Student: The target is the colicin D immunity protein domain-containing protein from Acrocarpospora phusangensis.

Target sequence: MTRDGDPQDWRRLRLAWACPAQVPSGTGVARQFELMNLLVQGKISTPAFARDWLSARRTSLDNGERLRESFERAMNNVFYLLDNYSIDPSLRNPSDVSDEALIEGVRYALEDLSALDGKYRDS

Starting minibinder: MTAEEALEKIKALAEKLKDEPEKEVYYVASDEFRKLKRKNGIEEEDFQAAMEALAAFVEELHN

Predicted complex (target, then binder):
Amino acid sequence: MTRDGDPQDWRRLRLAWACPAQVPSGTGVARQFELMNLLVQGKISTPAFARDWLSARRTSLDNGERLRESFERAMNNVFYLLDNYSIDPSLRNPSDVSDEALIEGVRYALEDLSALDGKYRDS
Amino acid sequence: MTAEEALEKIKALAEKLKDEPEKEVYYVASDEFRKLKRKNGIEEEDFQAAMEALAAFVEELHN
């Protein structure tokens, strides 16, 4: 039986992933991380990244995937960039995040995530 | 920009994406609409009414 409010459910909240190396393949977070790498490698366009990364985020939320604070913060920084990025050039304001700013922001997030792997991978 | 004007722009976007699965088109269009709502100060009540029209449009687009 699913045990919402079960003491075991409470303790499972503590199993949030602390770094990318802990993330199982096939998860929404794994897909988000893959897409970030594809973007900075120039293998996916910024509009396609924006669509696919947000789709993967919805999957991660639907699956109840949890991230430790620093991991979540890095992902939230990407989300906030995308919240100010329009996938359709005709809808953009001059103040919107540009393609270049999006790519650079994702690169910074990947640096933060790499540091988390160094800190937590063997924990 | 009014809610009605924003809705027309978002419908045009949804049309460009019509070959994608219905749920994907709806999510992408909804995300972009929320950005237009924020940028243009569209009232929540007007936005929610327009979102109902968007959902119907995306459904009709995909039958």

All structures and binding effects here are predictions from modelled interfaces, not measurements.

The first trial is K9I, in the binder's first helix. What happens?

Tutor: Predicted affinity decreases. The binder's Lys9 rests against the target's Leu91, while the isoleucine variant cannot be placed on the target with confidence. Lysine can offer its long carbon stem to a leucine while keeping its charge in water, which a short, branched side chain cannot imitate. The starting design remains the working design.

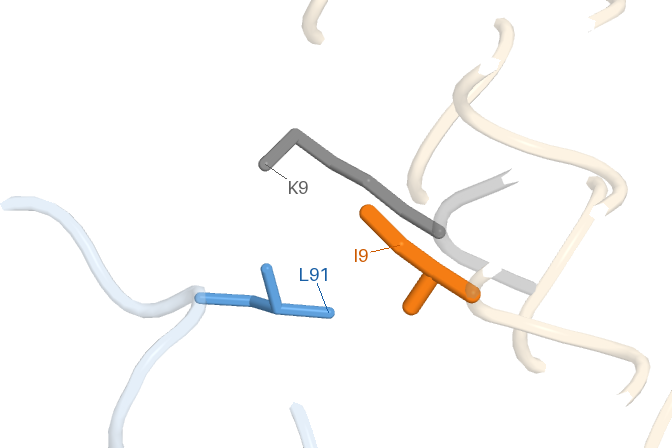
K9I beside the target's Leu91, with the old side chain gray, the new one orange and target residues blue. Dashes in these pictures mark polar contacts in a single prediction; only those that persist from model to model count as bonds in the text.

Student: What about L17Y, further along that helix?

Tutor: It is expected to be a stronger binder. Leu17 only grazes the target's Arg51, whereas tyrosine lies against both Arg51 and Ile87. An aromatic ring suits arginine's flat charged group, which may explain the gain. Elsewhere, the binder's Glu24 is no longer close to the like-charged target Asp52 and takes over from binder Asp31 in pairing with target Arg58. Binder Leu36 also meets target Leu91. Tyr17 joins the working design.

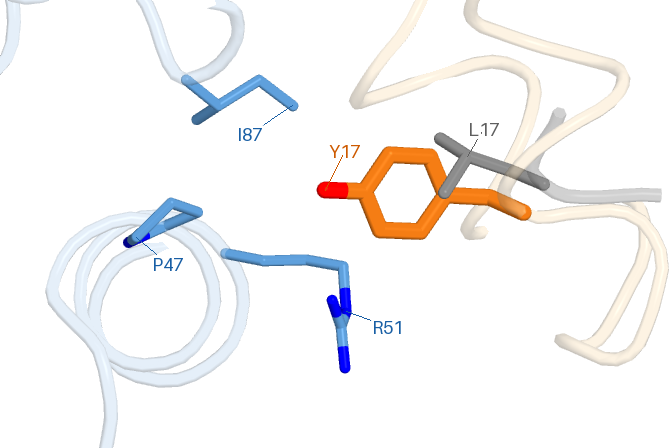
L17Y with the target's Pro47, Arg51 and Ile87.

Student: How do Y27A and K39Q fare together in the second helix?

Tutor: Predicted affinity decreases sharply. Alanine still touches the target's Arg58, but has much less surface to offer than tyrosine. Lys39 forms a salt bridge with target Asp96, hydrogen-bonds to the Leu91 backbone and leans on Asn93; neutral glutamine manages only a hydrogen bond to Asp96. Either substitution could be costly, and neither is kept.

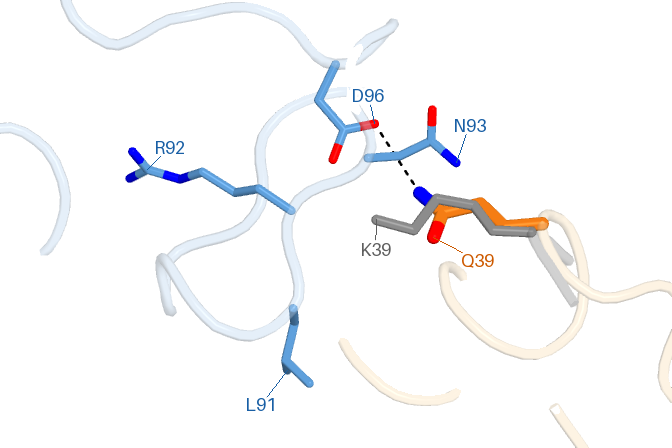
K39Q with the target's Leu91, Arg92, Asn93 and Asp96.

Student: And K9L?

Tutor: This is a poorer predicted binder. Leucine preserves the contact with target Leu91, but the binder's Tyr17 loses Arg51, Glu24 loses its salt bridge to Arg58, and Leu36 loses Leu91. Binder Asp31 pairs with Arg58 again. Since isoleucine also falls short, a hydrophobic neighbour seems insufficient reason to make position 9 hydrophobic. Lys9 stays.

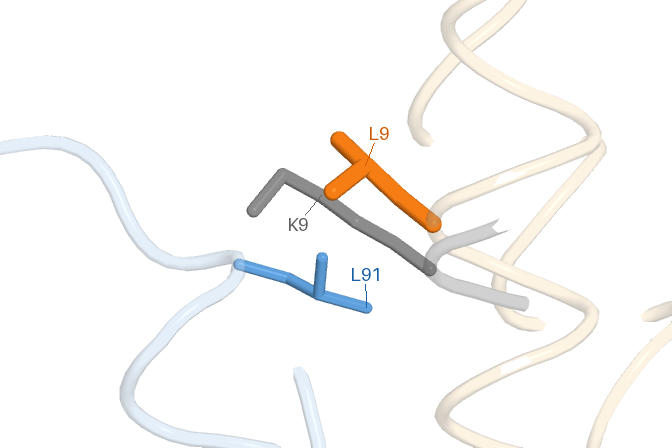
K9L next to the target's Leu91.

Student: What does L13F do in the first helix?

Tutor: The variant is expected to be a much weaker binder. Leu13 nestles against the target's Ile87 and Asp88. Phenylalanine touches Asp88 and Leu91 instead, while the binder's Tyr17 also loses Ile87 and Leu36 loses Leu91. The larger ring probably disturbs the fit around this target loop, so leucine remains.

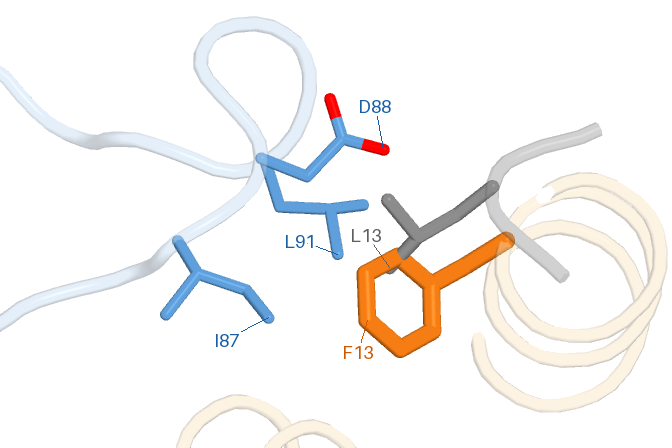
L13F among the target's Ile87, Asp88 and Leu91.

Student: Next come V28D in the second helix and E59K in the third.

Tutor: Predicted affinity increases. Val28 simply sits against the target's Arg51; aspartate keeps that contact and adds a salt bridge. Position 59 has no lasting contact with the target as either glutamate or lysine. The new charge pair is the likelier explanation, though the substitutions are not tested separately. Both enter the working design.

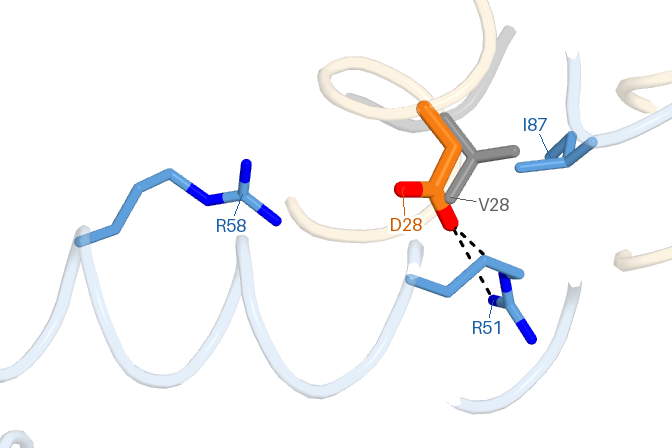
V28D with the target's Arg51, Arg58 and Ile87.

Student: What comes of E24Y with K39P?

Tutor: That makes a far poorer predicted binder, with no reliable bound arrangement. In the working design, Glu24 hydrogen-bonds to target Ser55 and pairs with Arg58, while Lys39 engages Asp96 and the Leu91 backbone. The substitutions remove both charges, and proline also tends to disrupt a helix. Their shares of the loss are unknown, and both are dropped.

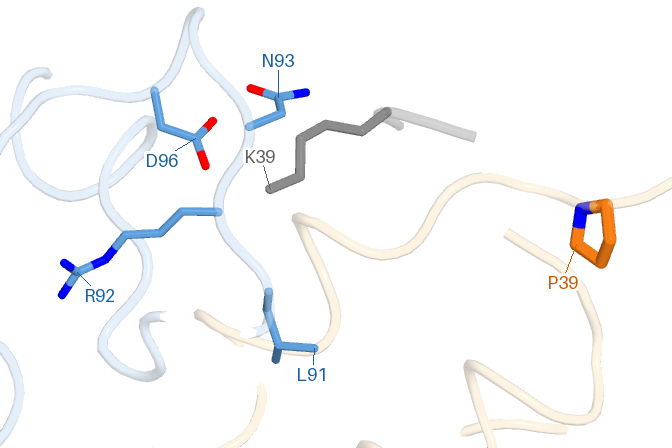
K39P laid onto the earlier design's pose, with the target's Leu91, Arg92, Asn93 and Asp96.

Student: And E32L, in the middle of the second helix?

Tutor: There is a large decrease in predicted affinity. Glu32 fits against the target's Ser86 and Ile87, hydrogen-bonding to the serine and to the isoleucine's backbone. Leucine cannot form those bonds, and the variant has no dependable placement. This stretch of loop apparently needs a polar partner despite its isoleucine. Glu32 is retained.

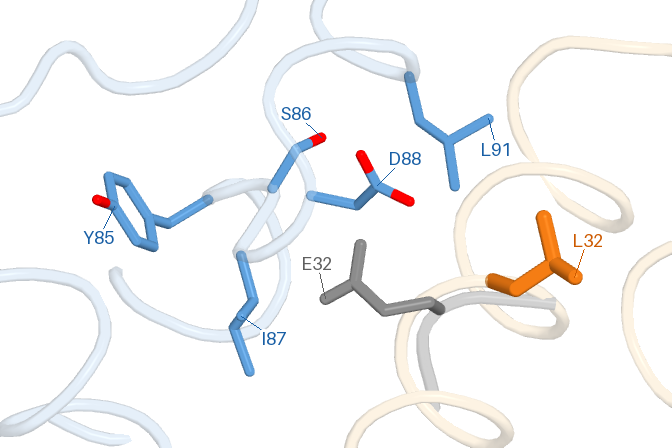
E32L with the target's Tyr85, Ser86, Ile87, Asp88 and Leu91.

Student: What about P21D, in the loop between the first two helices?

Tutor: It gives a better predicted binder. Neither proline nor aspartate makes steady contact with the target, so the contacts do not explain the gain. A change in the loop's preferred shape is one possibility. Asp21 is carried forward.

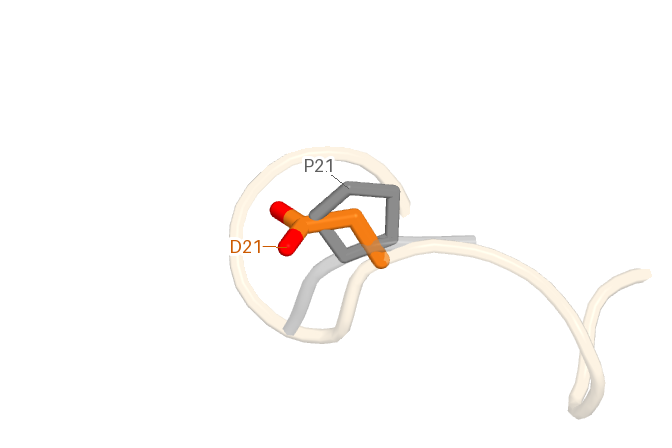
P21D, with no target residue near enough to be drawn.

Student: How does V58I, in the binder's third helix, compare?

Tutor: Predicted affinity is essentially unchanged. Neither side chain engages the target consistently, and the extra carbon seems to be tolerated without benefit. The working design keeps valine.

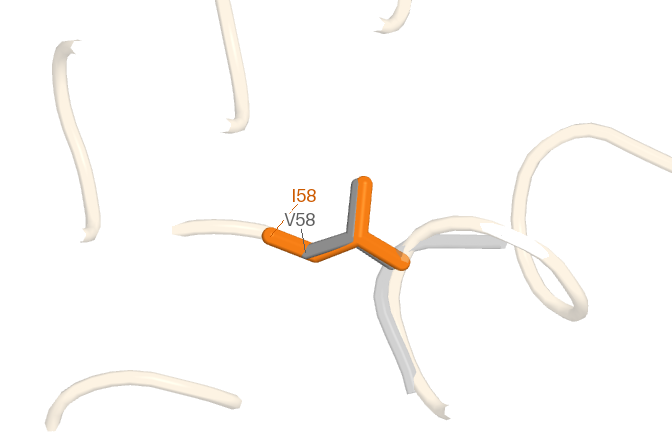
V58I, with no target residue in drawing range.

Student: What happens with L36N in the second helix?

Tutor: A much weaker binder is expected. In the current working design Leu36 only brushes the target's Leu91, and asparagine does the same. Elsewhere, binder Leu13 loses Asp88, while Met1 and Glu32 gain contact with Leu91. The direct contact hardly explains the loss. Leucine may support the packing between the binder's own helices, a job ill suited to polar asparagine. Leu36 stays.

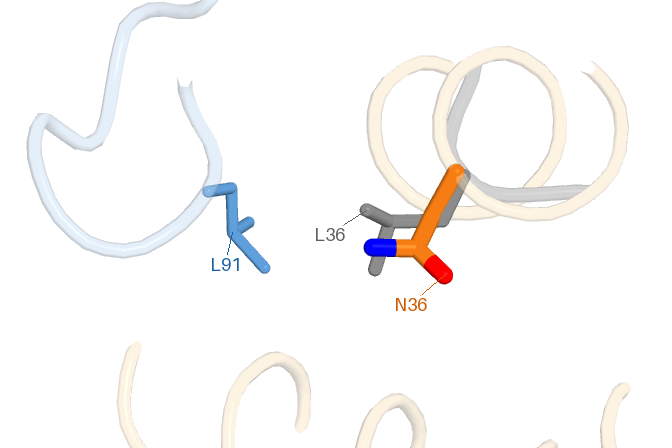
L36N near the target's Leu91.

Student: And E20Q in the loop, together with R38M in the second helix?

Tutor: Predicted affinity decreases steeply. Glu20 has a salt bridge with the target's Arg51, which glutamine reduces to a hydrogen bond. Arg38 pairs with target Asp83 and hydrogen-bonds to its backbone, whereas methionine makes no stable contact. Charge pairing is lost at separate sites, so the cost cannot be assigned to either alone. Neither substitution is adopted.

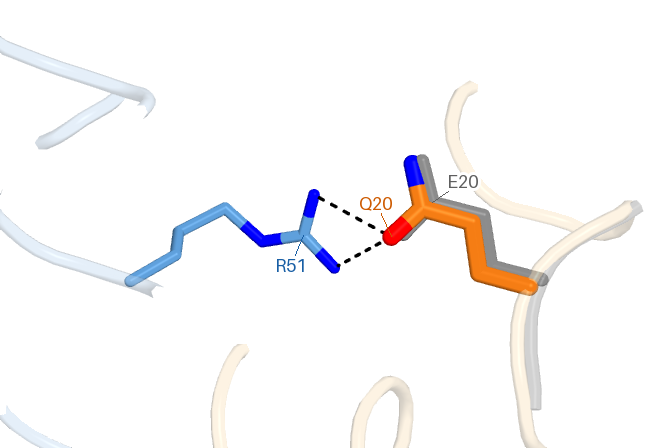
E20Q beside the target's Arg51.

Student: What is the result of L13V plus K39E?

Tutor: The pair yields a far poorer predicted binder. Valine touches the target's Asp88 and Leu91 but gives up Ile87, as phenylalanine does. Glutamate at 39 hydrogen-bonds to target Asn93, but loses the bond to the Leu91 backbone and puts a negative charge beside Asp96, where lysine had a salt bridge. Poorer fit and repulsion may both contribute, and the working design is unchanged.

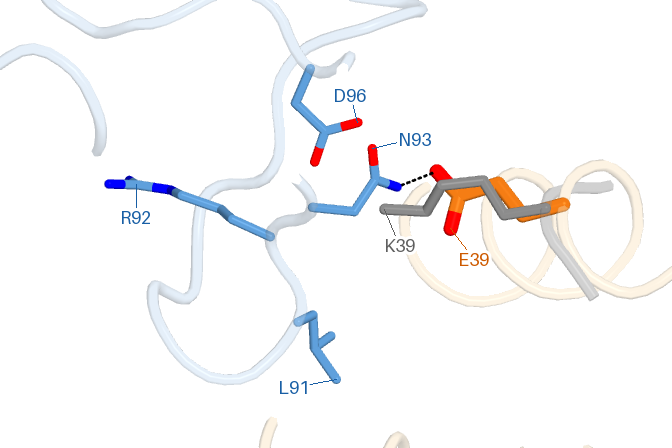
K39E with the target's Leu91, Arg92, Asn93 and Asp96.

Student: How about Y17D with Y27K?

Tutor: This is expected to be a much weaker binder, and its position on the target is uncertain. Tyr17 lies against the target's Arg51 and Tyr27 against Arg58. Both rings disappear, and lysine could bring a positive charge near Arg58. Aspartate might in principle pair with Arg51, but any such benefit does not rescue the combination. Both tyrosines stay.

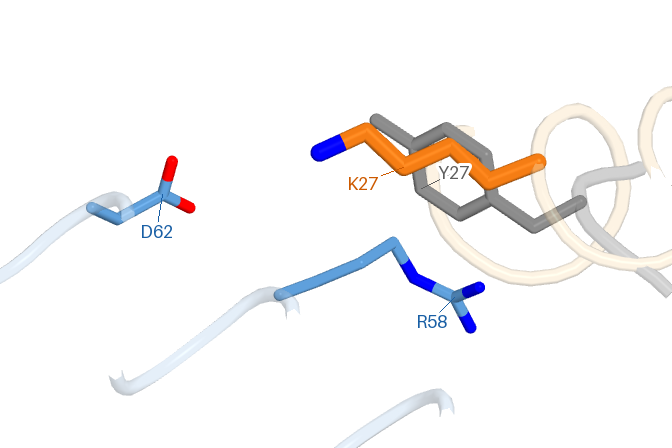
Y27K with the target's Arg58 and Asp62.

Student: What does R38N do by itself?

Tutor: Predicted affinity decreases. Arginine's salt bridge and backbone hydrogen bond with target Asp83 vanish, and asparagine makes no persistent contact in their place. Methionine is long and asparagine is polar, yet neither holds Asp83, which suggests that reach and positive charge are needed together. Arg38 is kept.

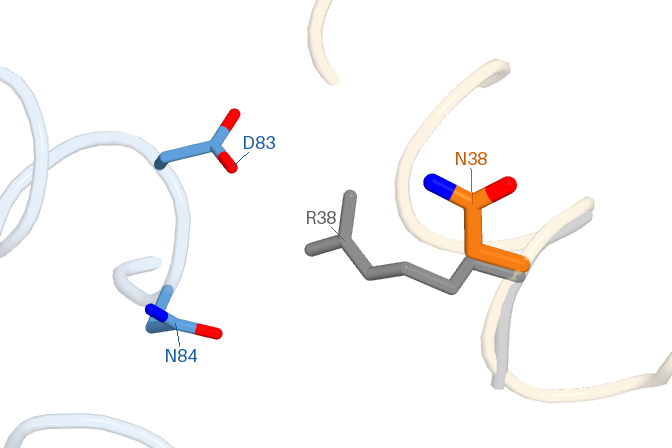
R38N with the target's Asp83 and Asn84.

Student: And the combination of L13P and E32K?

Tutor: It is a far poorer predicted binder, with no trustworthy docking. Proline replaces the leucine that meets target Ile87 and Asp88, and may distort the first helix. Lysine cannot accept hydrogen bonds as Glu32 can at Ser86 and the Ile87 backbone. Either could be enough to unsettle the same target loop, and both are discarded.

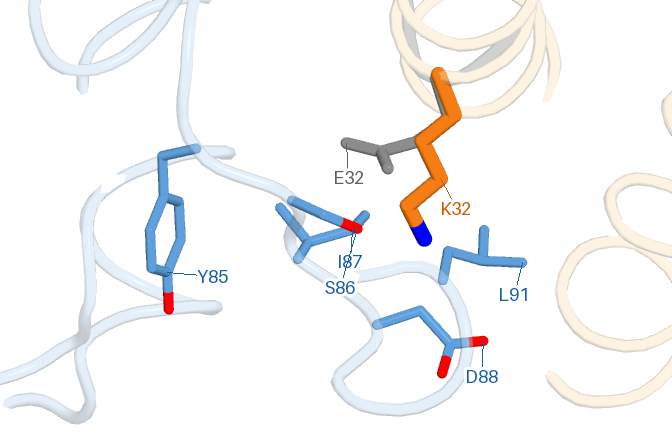
E32K laid onto the earlier design's pose, with the target's Tyr85, Ser86, Ile87, Asp88 and Leu91.

Student: What about E32T alone?

Tutor: Again, predicted affinity decreases greatly, and no convincing complex emerges. Threonine can hydrogen-bond, but it is short, uncharged and less favorable in a helix. Taken with the leucine and lysine variants, this suggests that the target's Ser86 and Ile87 need glutamate's particular reach and carboxylate, beyond mere polarity. Glu32 remains.

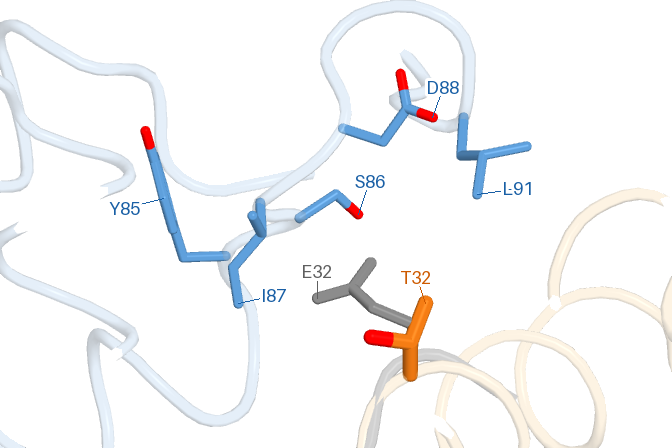
E32T with the target's Tyr85, Ser86, Ile87, Asp88 and Leu91.

Student: How does Y17M fare?

Tutor: It is expected to be a weaker binder. Methionine still touches the target's Arg51, so the difference presumably lies in the quality of that contact. Tyrosine outdoes both methionine and the original leucine, consistent with a flat ring suiting arginine better than an aliphatic chain. The working design keeps Tyr17.

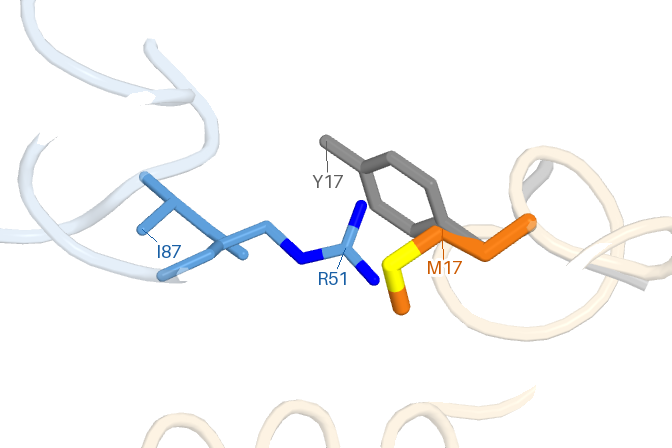
Y17M with the target's Arg51 and Ile87.

Student: And D19G in the loop, with F33L in the second helix?

Tutor: Predicted affinity increases. Neither position contacts the target steadily before or after, so the interface contacts offer no explanation. Glycine could free the loop and leucine could adjust the binder's internal packing, but their effects cannot be separated. Both are carried forward.

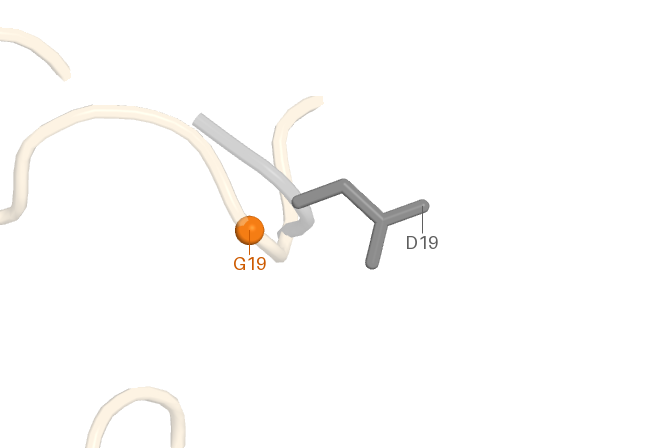
D19G, with no target residue close enough to be shown.

Student: Which design comes out best overall?

Tutor: The one combining L17Y, D19G, P21D, V28D, F33L and E59K. It is a far better predicted binder than the starting design, and its interface is modelled with confidence.

Final sequence: MTAEEALEKIKALAEKYKGEDEKEVYYDASDELRKLKRKNGIEEEDFQAAMEALAAFVKELHN

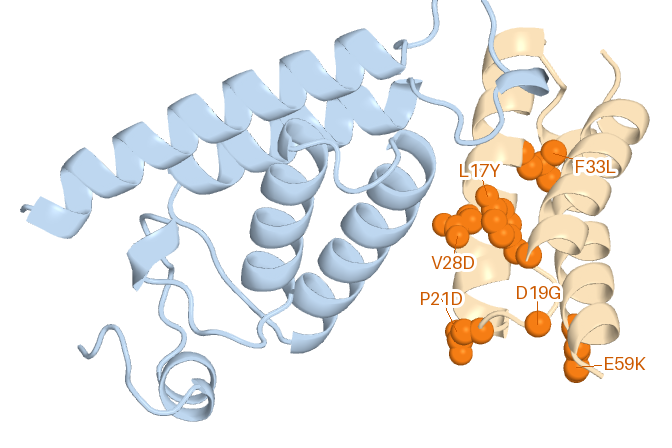
The whole final complex, with the target pale blue, the binder pale orange and the side chains that differ from the start as orange spheres.

Student: So what does this target want from a binder?

Tutor: The predictions favor acidic and aromatic side chains facing the target's helical arginines. Target Arg51 takes the binder's Tyr17 ring and salt bridges from Glu20 and Asp28. Target Arg58 takes Tyr27 and Glu24, which also hydrogen-bonds to Ser55. Of these, only Tyr17 is tested on its own.

Along the target's loop from Tyr85 to Leu91, they favor glutamate at binder position 32 for Ser86 and the Ile87 backbone, leucine at 13 against Ile87 and Asp88, and lysine at 9 beside Leu91. Leucine is also preferred at 36, despite its marginal contact.

The target's aspartates are met by long, positive side chains: the binder's Lys16 at Asp88, Arg34 and Arg38 at Asp83, and Lys39 at Asp96. Binder Lys35 adds hydrogen bonds to the backbone of Leu82 and Tyr85. Positions 16, 34 and 35 are never varied, and 39 changes only alongside other substitutions.

The predictions argue against replacing Glu32, removing the charge at 38, enlarging Leu13, making position 9 hydrophobic or making 36 polar. With less certainty, they also disfavor prolines in the contacting helices and like charges facing Arg58 or Asp96.